A phenylalanine on a loop just past a short strand was the landmark of this site, and the starting binder gathered several side chains around its ring. The target was the Fido domain of the probable protein adenylyltransferase aq_aa38 from Aquifex aeolicus, and the binder was a 126-residue nanobody. None of these binders was made or tested, so every structure and binding effect is a prediction.

Target sequence: VSEALILWIYENLWKGFNVPKGYRKSDMVIFGAKFSPPPPYVVPNLIRTIVNWLRNEKTIDVVKKSIIFHTLFEVIHPFPDGNGRVGRILLNAILVENGLLNVAFRNREKYISALREAEEGAIVVVEKLSR

Starting nanobody: EVQLLESGGGEVQPGGSLRLSCAASGFTFSSYAMSWYRQAPGKQREWVSTILSDGSIKYAESVKGRFTISRDNAKNTLYLQMSSLRAEDTAVYYCAATTKRSGGYINVGPEYMDYWGQGTLVTVKP

Modelled complex:
Amino acid sequence: VSEALILWIYENLWKGFNVPKGYRKSDMVIFGAKFSPPPPYVVPNLIRTIVNWLRNEKTIDVVKKSIIFHTLFEVIHPFPDGNGRVGRILLNAILVENGLLNVAFRNREKYISALREAEEGAIVVVEKLSR
Amino acid sequence: EVQLLESGGGEVQPGGSLRLSCAASGFTFSSYAMSWYRQAPGKQREWVSTILSDGSIKYAESVKGRFTISRDNAKNTLYLQMSSLRAEDTAVYYCAATTKRSGGYINVGPEYMDYWGQGTLVTVKP
Repeated sequence: VSEALILWIYENLWKGFNVPKGYRKSDMVIFGAKFSPPPPYVVPNLIRTIVNWLRNEKTIDVVKKSIIFHTLFEVIHPFPDGNGRVGRILLNAILVENGLLNVAFRNREKYISALREAEEGAIVVVEKLSR
Repeated sequence: EVQLLESGGGEVQPGGSLRLSCAASGFTFSSYAMSWYRQAPGKQREWVSTILSDGSIKYAESVKGRFTISRDNAKNTLYLQMSSLRAEDTAVYYCAATTKRSGGYINVGPEYMDYWGQGTLVTVKP
């Protein structure tokens, strides 16, 4: 996983649609949640940070890393649209590359519960890094 | 023809209150997310607040606890009750409308709004 791959997935997802290329240039708000995504000016640095972390972190098992990365990605919310689909494509790519998609399928409820639990920590991390 | 017509602007002392209104016509008001923006002299237009058709609300951090957005779908009118006004609240206030969404998210950049009003000036005296 690289920043170039993330951008390529987003732009390929919207190929043929009138959607801005690259990271969002505007604030976004989410209704029904207690947080807001970070300001657009920090988004590129936040994405580089989590990609570098994913590549260099060697002490955490790959399933836990994929959960942490996915939740951080969704909290950052780097694109104007399609963040959920891009995030799921990236999560699946990490799991498939490591032969783990079958494990996540068998334990779907436990895996989804772990994603939700990680969200609170990811919000705190993104808020601190956005300061 | 779509129209958004703001009113209620004026001069007020620090700590004072004003109520802005935005009368809407030419579109299905109840289907739109409605927003207030403001633009101080020499500055970029900034998002103030958004209210969805279902009544869900978000505020910019700078106005939380001081401003209250509301809408009356029967009257096609958007409101902004402003309280505890400060000098930095001096701006032209704009009404805006959009149906654009990204799941549960709304982009609050000005370029994502479908319709704009002409603005009403609020001046908070120093």

Numbering ran sequentially along each chain, without an antibody scheme. In the starting model, CDR3 residues Gly104, Ile106 and Val108 formed backbone-to-backbone hydrogen bonds with target Phe31, Val29 and Asp27, respectively. From CDR2, Thr50, Leu52, Ser56 and Lys58 surrounded target Phe31, while framework Trp47 rested against target Val29.

The first mutant, Ser56→Phe, replaced a small CDR2 residue that lay against target Phe31. Its predicted binding resembled that of the starting design, which remained the running best. The new ring also reached target Gly32 and Ala33, but binder Thr50 left Phe31 and binder Lys58 lost its hydrogen bond to the backbone of target Ile30. Gains and losses may have cancelled.

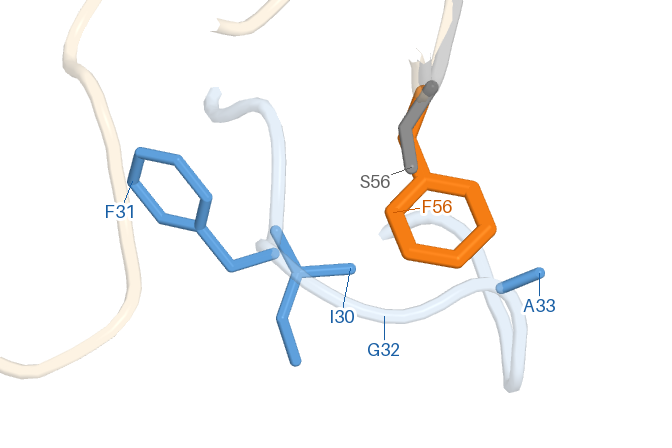
Ser56→Phe beside target Ile30, Phe31, Gly32 and Ala33, with the old binder laid onto the new pose, the old side chain gray, the new one orange and target residues blue. Only one of the repeated predictions is pictured each time, with dashes for its possible hydrogen bonds; the text counts only contacts that most of the models share.

Ile106→Leu altered the CDR3 residue that paired with the backbone of target Val29 and leaned on Phe31. Following this edit, the binder was expected to hold the target about as tightly as the running best, and it was set aside. Leucine kept both contacts, as might be expected of an isomer, though binder Ser102 and Tyr105 lost some packing.

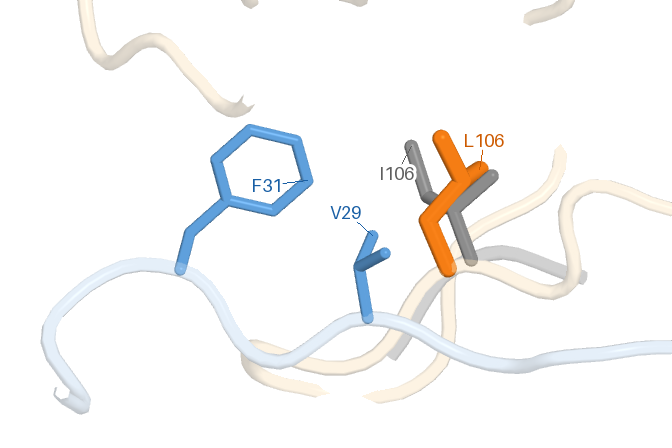
Ile106→Leu with target Val29 and Phe31.

Gly109→Asn added a side chain where CDR3 only grazed target Ser26 and Asp27. The change was predicted to hurt binding severely and was dropped. The mutant could not be placed reliably on the target, leaving no contacts to interpret. Glycine may have allowed a turn or a close approach that asparagine could not.

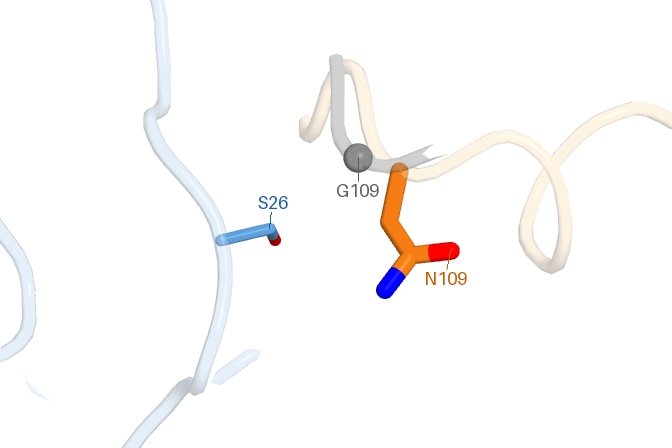
Gly109→Asn with target Ser26.

The next mutant combined Ile106→Leu with Val108→Ile. Besides their backbone bonds, the old residues touched target Phe31 from position 106, and Asp27 and Val29 from position 108. In the model, this variant seemed to bind more strongly and became the running best. Both positions kept the same partners. Since Leu106 alone had been neutral, the gain probably came from Ile108, alone or together with it; an extra carbon may have filled the space beside target Val29 better.

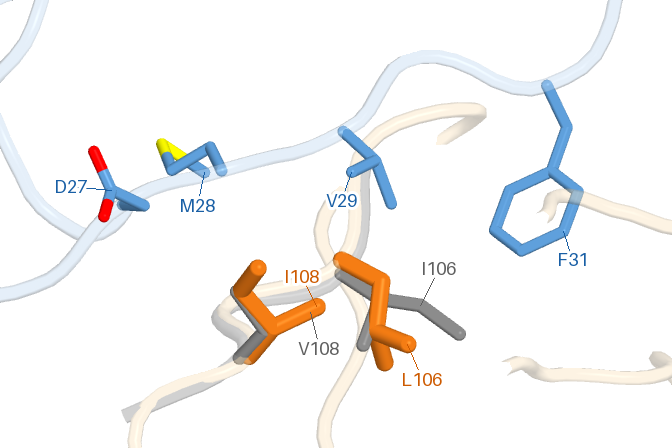
Ile106→Leu and Val108→Ile with target Asp27, Met28, Val29 and Phe31.

Lys58→Phe and Tyr105→Ile came together. The CDR2 lysine had touched target Phe31 and hydrogen-bonded to the backbone of Ile30 and Ala33, while the CDR3 tyrosine lay against target Met28, Ile30, Pro37 and His77. Computed binding trailed that of the running best by a wide margin, and neither edit was kept. No trustworthy pose emerged. Both edits removed hydrogen-bonding groups, but their effects could not be separated.

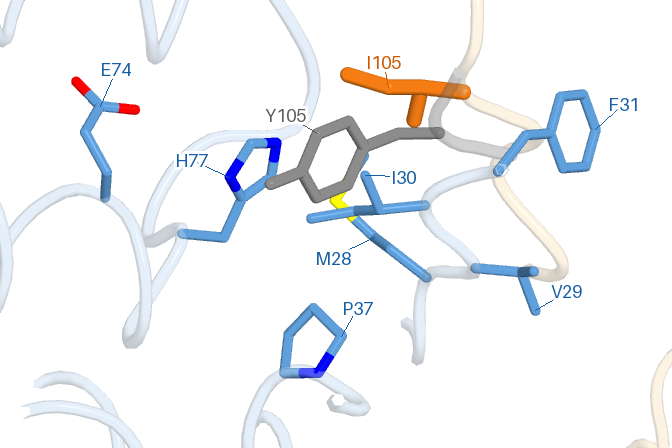
Tyr105→Ile with target Met28, Val29, Ile30, Phe31, Pro37, Glu74 and His77.

Lys58→Leu changed only that lysine, with its contacts to target Ile30, Phe31 and Ala33. The resulting binder was predicted to bind less tightly, so lysine stayed. Leucine nestled against target Val29 and Phe31 but made no hydrogen bonds, and binder Ser56 slipped off Phe31. Nonpolar contact apparently could not replace an amino group able to donate to backbone carbonyls.

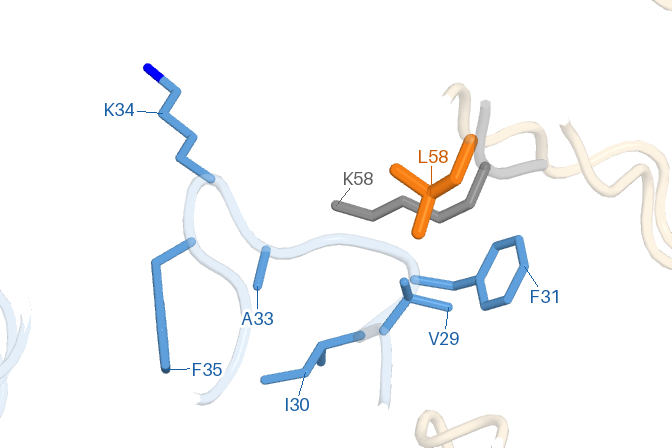
Lys58→Leu with target Val29, Ile30, Phe31, Ala33, Lys34 and Phe35.

Tyr105→Ser removed the ring that spanned target Met28, Ile30, Pro37 and His77. The change helped predicted binding and joined Leu106 and Ile108 in the running best. Serine touched only Ile30 and His77 of that group, but it gained a hydrogen bond to the histidine. A short, well-placed hydroxyl seemingly suited this spot better than broad aromatic contact, even though binder Lys58 lost its bond to target Ile30.

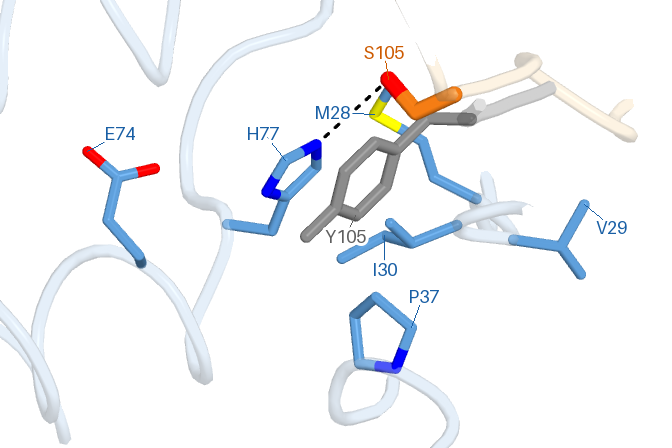
Tyr105→Ser with target Met28, Val29, Ile30, Pro37, Glu74 and His77.

Another mutant paired Lys58→Met with Ser105→Leu. The lysine had met target Val29 and Phe31 and bonded to the Ala33 backbone, and the serine had met target Ile30 and bonded to His77. This variant appeared, by prediction, to bind far less strongly and was discarded. Its placement was too uncertain to read, although neither new side chain could have donated the old hydrogen bonds.

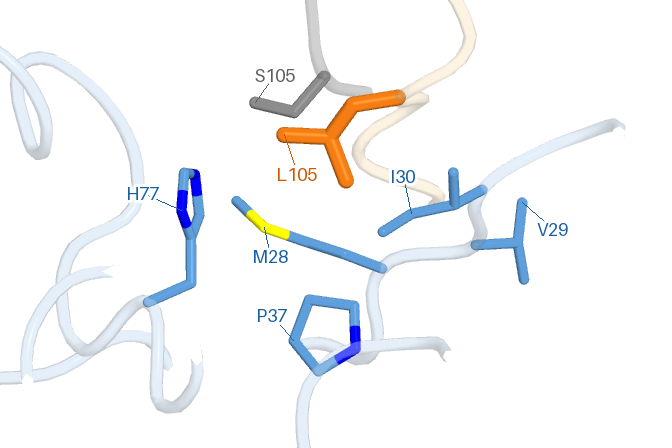
Ser105→Leu with target Met28, Val29, Ile30, Pro37 and His77.

Ile108→Arg and Tyr112→Ser both fell in CDR3. The isoleucine had sat against target Asp27 and Val29, whereas the tyrosine only brushed target Pro20, Ser26 and Pro80. Modelled binding fell short of the running best, which stood. Arg108 kept the old contacts, reached target Met28 and formed a salt bridge with Asp27, while Ser112 made no lasting contact. Binder Ser102 traded its side-chain hold on target Asp81 for a backbone bond. The salt bridge evidently did not offset the costs, which could have come from either edit.

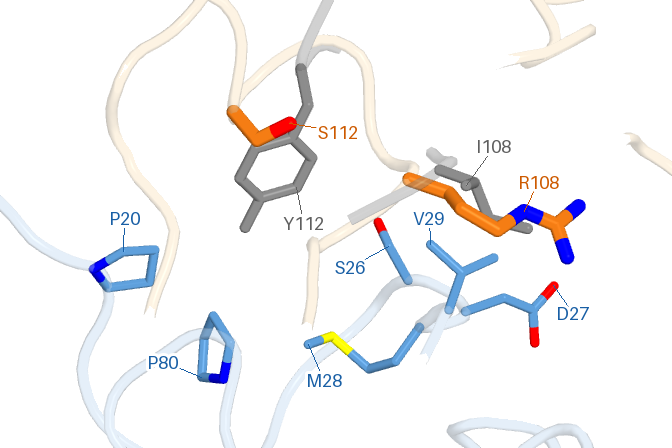
Ile108→Arg and Tyr112→Ser with target Pro20, Ser26, Asp27, Met28, Val29 and Pro80.

Asn107→Leu replaced a CDR3 residue that touched target Met28 and hydrogen-bonded to the backbone of Pro80. Afterward, the binder was expected to bind about as tightly as the running best, and asparagine was retained. Leucine spread across target Arg24, Ser26, Met28 and Pro80, but the Pro80 bond disappeared, as did the one from binder Ser105 to target His77. Wider packing and new bonds elsewhere in the loop probably balanced the losses.

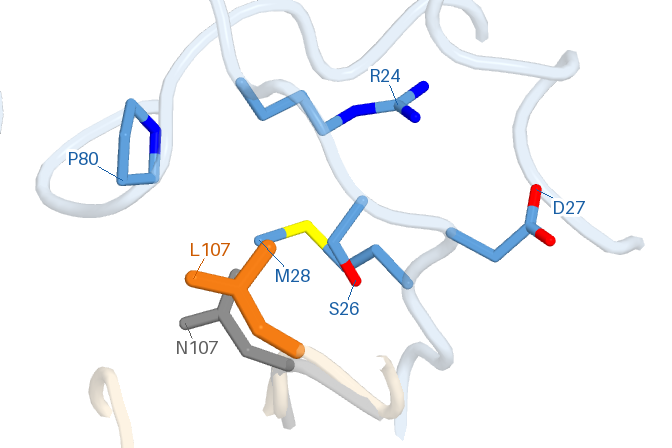
Asn107→Leu with target Arg24, Ser26, Asp27, Met28 and Pro80.

Ser105→Tyr with Asn107→Ile exchanged the side chains that bonded to target His77 and Pro80. The pair hurt computed binding and was not carried forward. Tyrosine lay against target Ile30, Pro37 and His77, and isoleucine against Ser26, Met28 and Pro80. Neither hydrogen bond survived, and binder Ser102 let go of target Asp81. This agreed with the earlier preference for serine at 105, though isoleucine may have contributed.

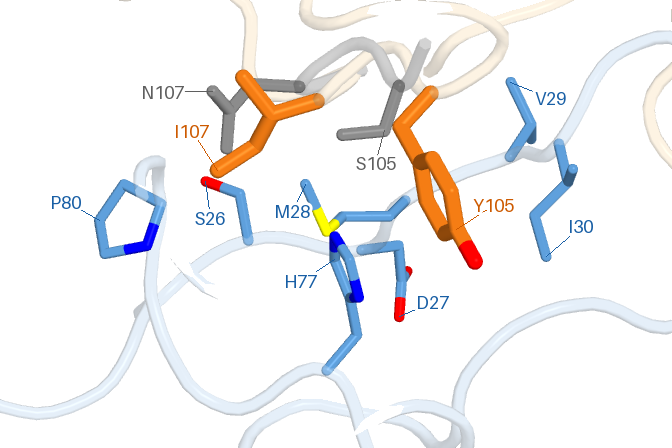
Ser105→Tyr and Asn107→Ile with target Ser26, Asp27, Met28, Val29, Ile30, His77 and Pro80.

Ser102→Val altered the CDR3 serine that touched and hydrogen-bonded to target Asp81. The prediction suggested weaker binding than the running best, so serine stayed. Valine still touched the aspartate but could not bond to it, and no other contact changed. The likely cost was placing a nonpolar group beside a carboxylate that had been paired with a hydroxyl.

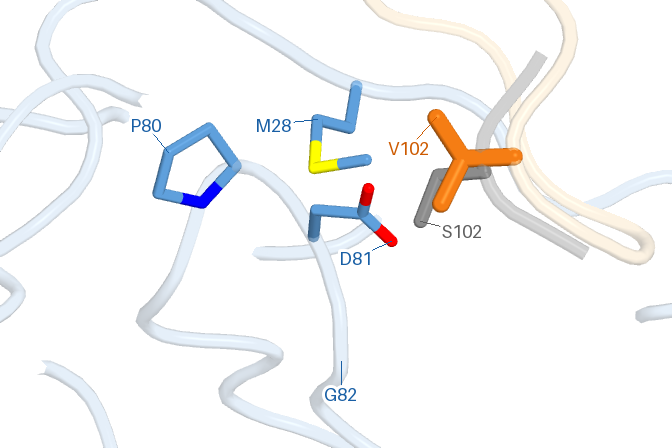
Ser102→Val with target Met28, Pro80, Asp81 and Gly82.

Gly104→Gln came with Tyr112→Met. The glycine had paired with the backbone of target Phe31, and the tyrosine had skimmed target Pro20, Ser26 and Pro80. Predicted binding lagged far behind that of the running best, and both edits were dropped. Gln104 kept the backbone bond and Met112 found no stable partner, while binder Asn107 lost its bond to target Pro80. Replacing glycine may have strained the loop, or Tyr112 may have supported it; neither was changed alone.

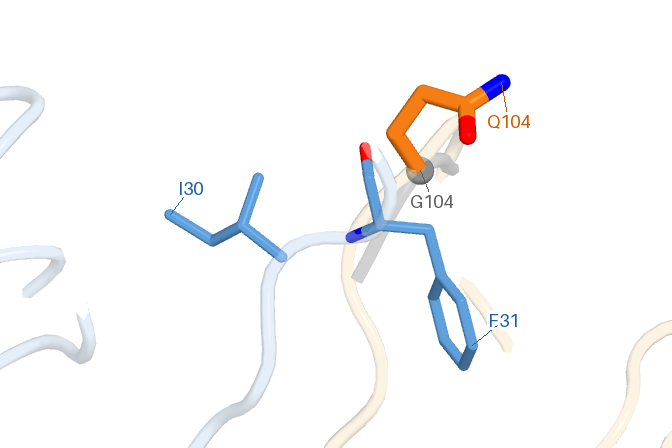
Gly104→Gln with target Ile30 and Phe31.

Lys58→Met, now on its own, replaced the lysine that touched target Val29 and Phe31 and bonded to the Ala33 backbone. With this edit the binder was computed to bind less tightly, and lysine again stayed. Methionine touched only target Phe31, and binder Ser56 lost that ring. As with leucine, the missing hydrogen bond was a plausible cause. The drop was smaller than when Ser105→Leu accompanied it, implying that Leu105 had added harm.

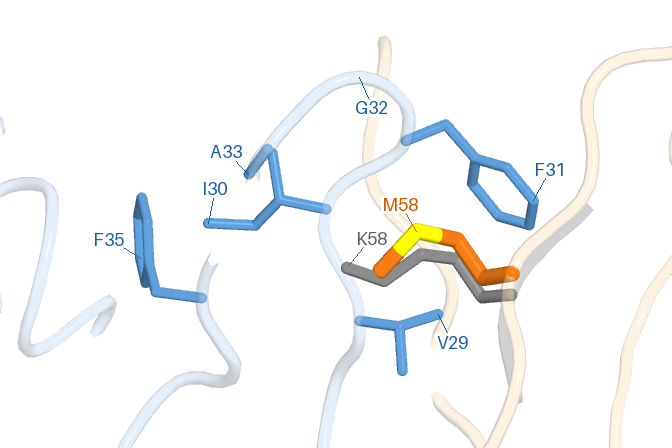
Lys58→Met with target Val29, Ile30, Phe31, Gly32, Ala33 and Phe35.

Leu106→Met put an unbranched side chain where leucine had paired with the backbone of target Val29 and leaned on Phe31. The change helped modelled binding slightly and entered the running best. Methionine kept the backbone bond but no longer pressed against Phe31, so the contacts did not explain the small gain.

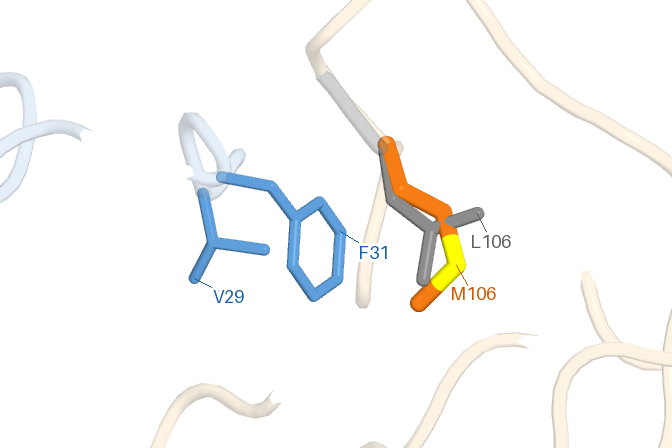
Leu106→Met with target Val29 and Phe31.

Ile57→Thr changed a CDR2 residue in only marginal contact with target Phe31. In the model, the variant seemed to bind about as strongly as the running best and was not adopted. Threonine remained just as peripheral, which probably explained the indifference. Nearby, binder Lys58 gained a bond to the backbone of target Phe35, and binder Ser56 lost touch with Phe31.

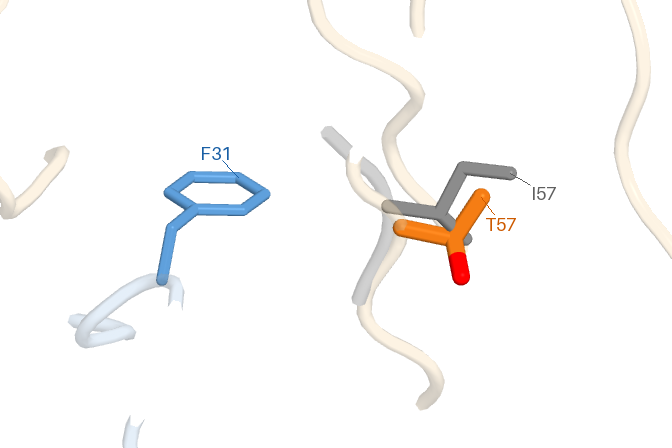
Ile57→Thr with target Phe31.

The best design overall carried Tyr105→Ser, Ile106→Met and Val108→Ile. It was predicted to bind far better than the start, and its interface was modelled with confidence.

Final nanobody: EVQLLESGGGEVQPGGSLRLSCAASGFTFSSYAMSWYRQAPGKQREWVSTILSDGSIKYAESVKGRFTISRDNAKNTLYLQMSSLRAEDTAVYYCAATTKRSGGSMNIGPEYMDYWGQGTLVTVKP

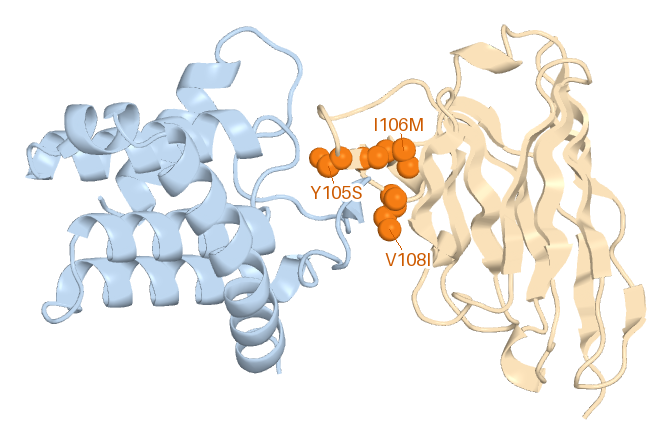
The whole final complex, with the target pale blue, the binder pale orange and the changed side chains Ser105, Met106 and Ile108 as orange spheres.

The predictions favored a binder whose CDR3 backbone, at positions 104, 106 and 108, paired with target Phe31, Val29 and Asp27, while CDR2 enclosed the Phe31 ring and Trp47 covered Val29. Along that stretch they preferred isoleucine at 108 and accepted all three nonpolar side chains tried at 106, with methionine slightly ahead. Around it they favored hydrogen-bonding side chains: Lys58 for the target backbone at Ala33, Ser102 for target Asp81 and a small Ser105 for target His77. Binder position 107 accepted asparagine or leucine, and the edits at 56 and 57 made little difference.

The predictions argued against nonpolar replacements at binder positions 58 and 102, bulk at 105, and asparagine in place of Gly109. Replacing Gly104 or Tyr112, or putting arginine at 108, also looked risky, though only on the evidence of paired edits. Added contact alone did not reliably improve predicted binding, least of all when it cost a hydrogen bond.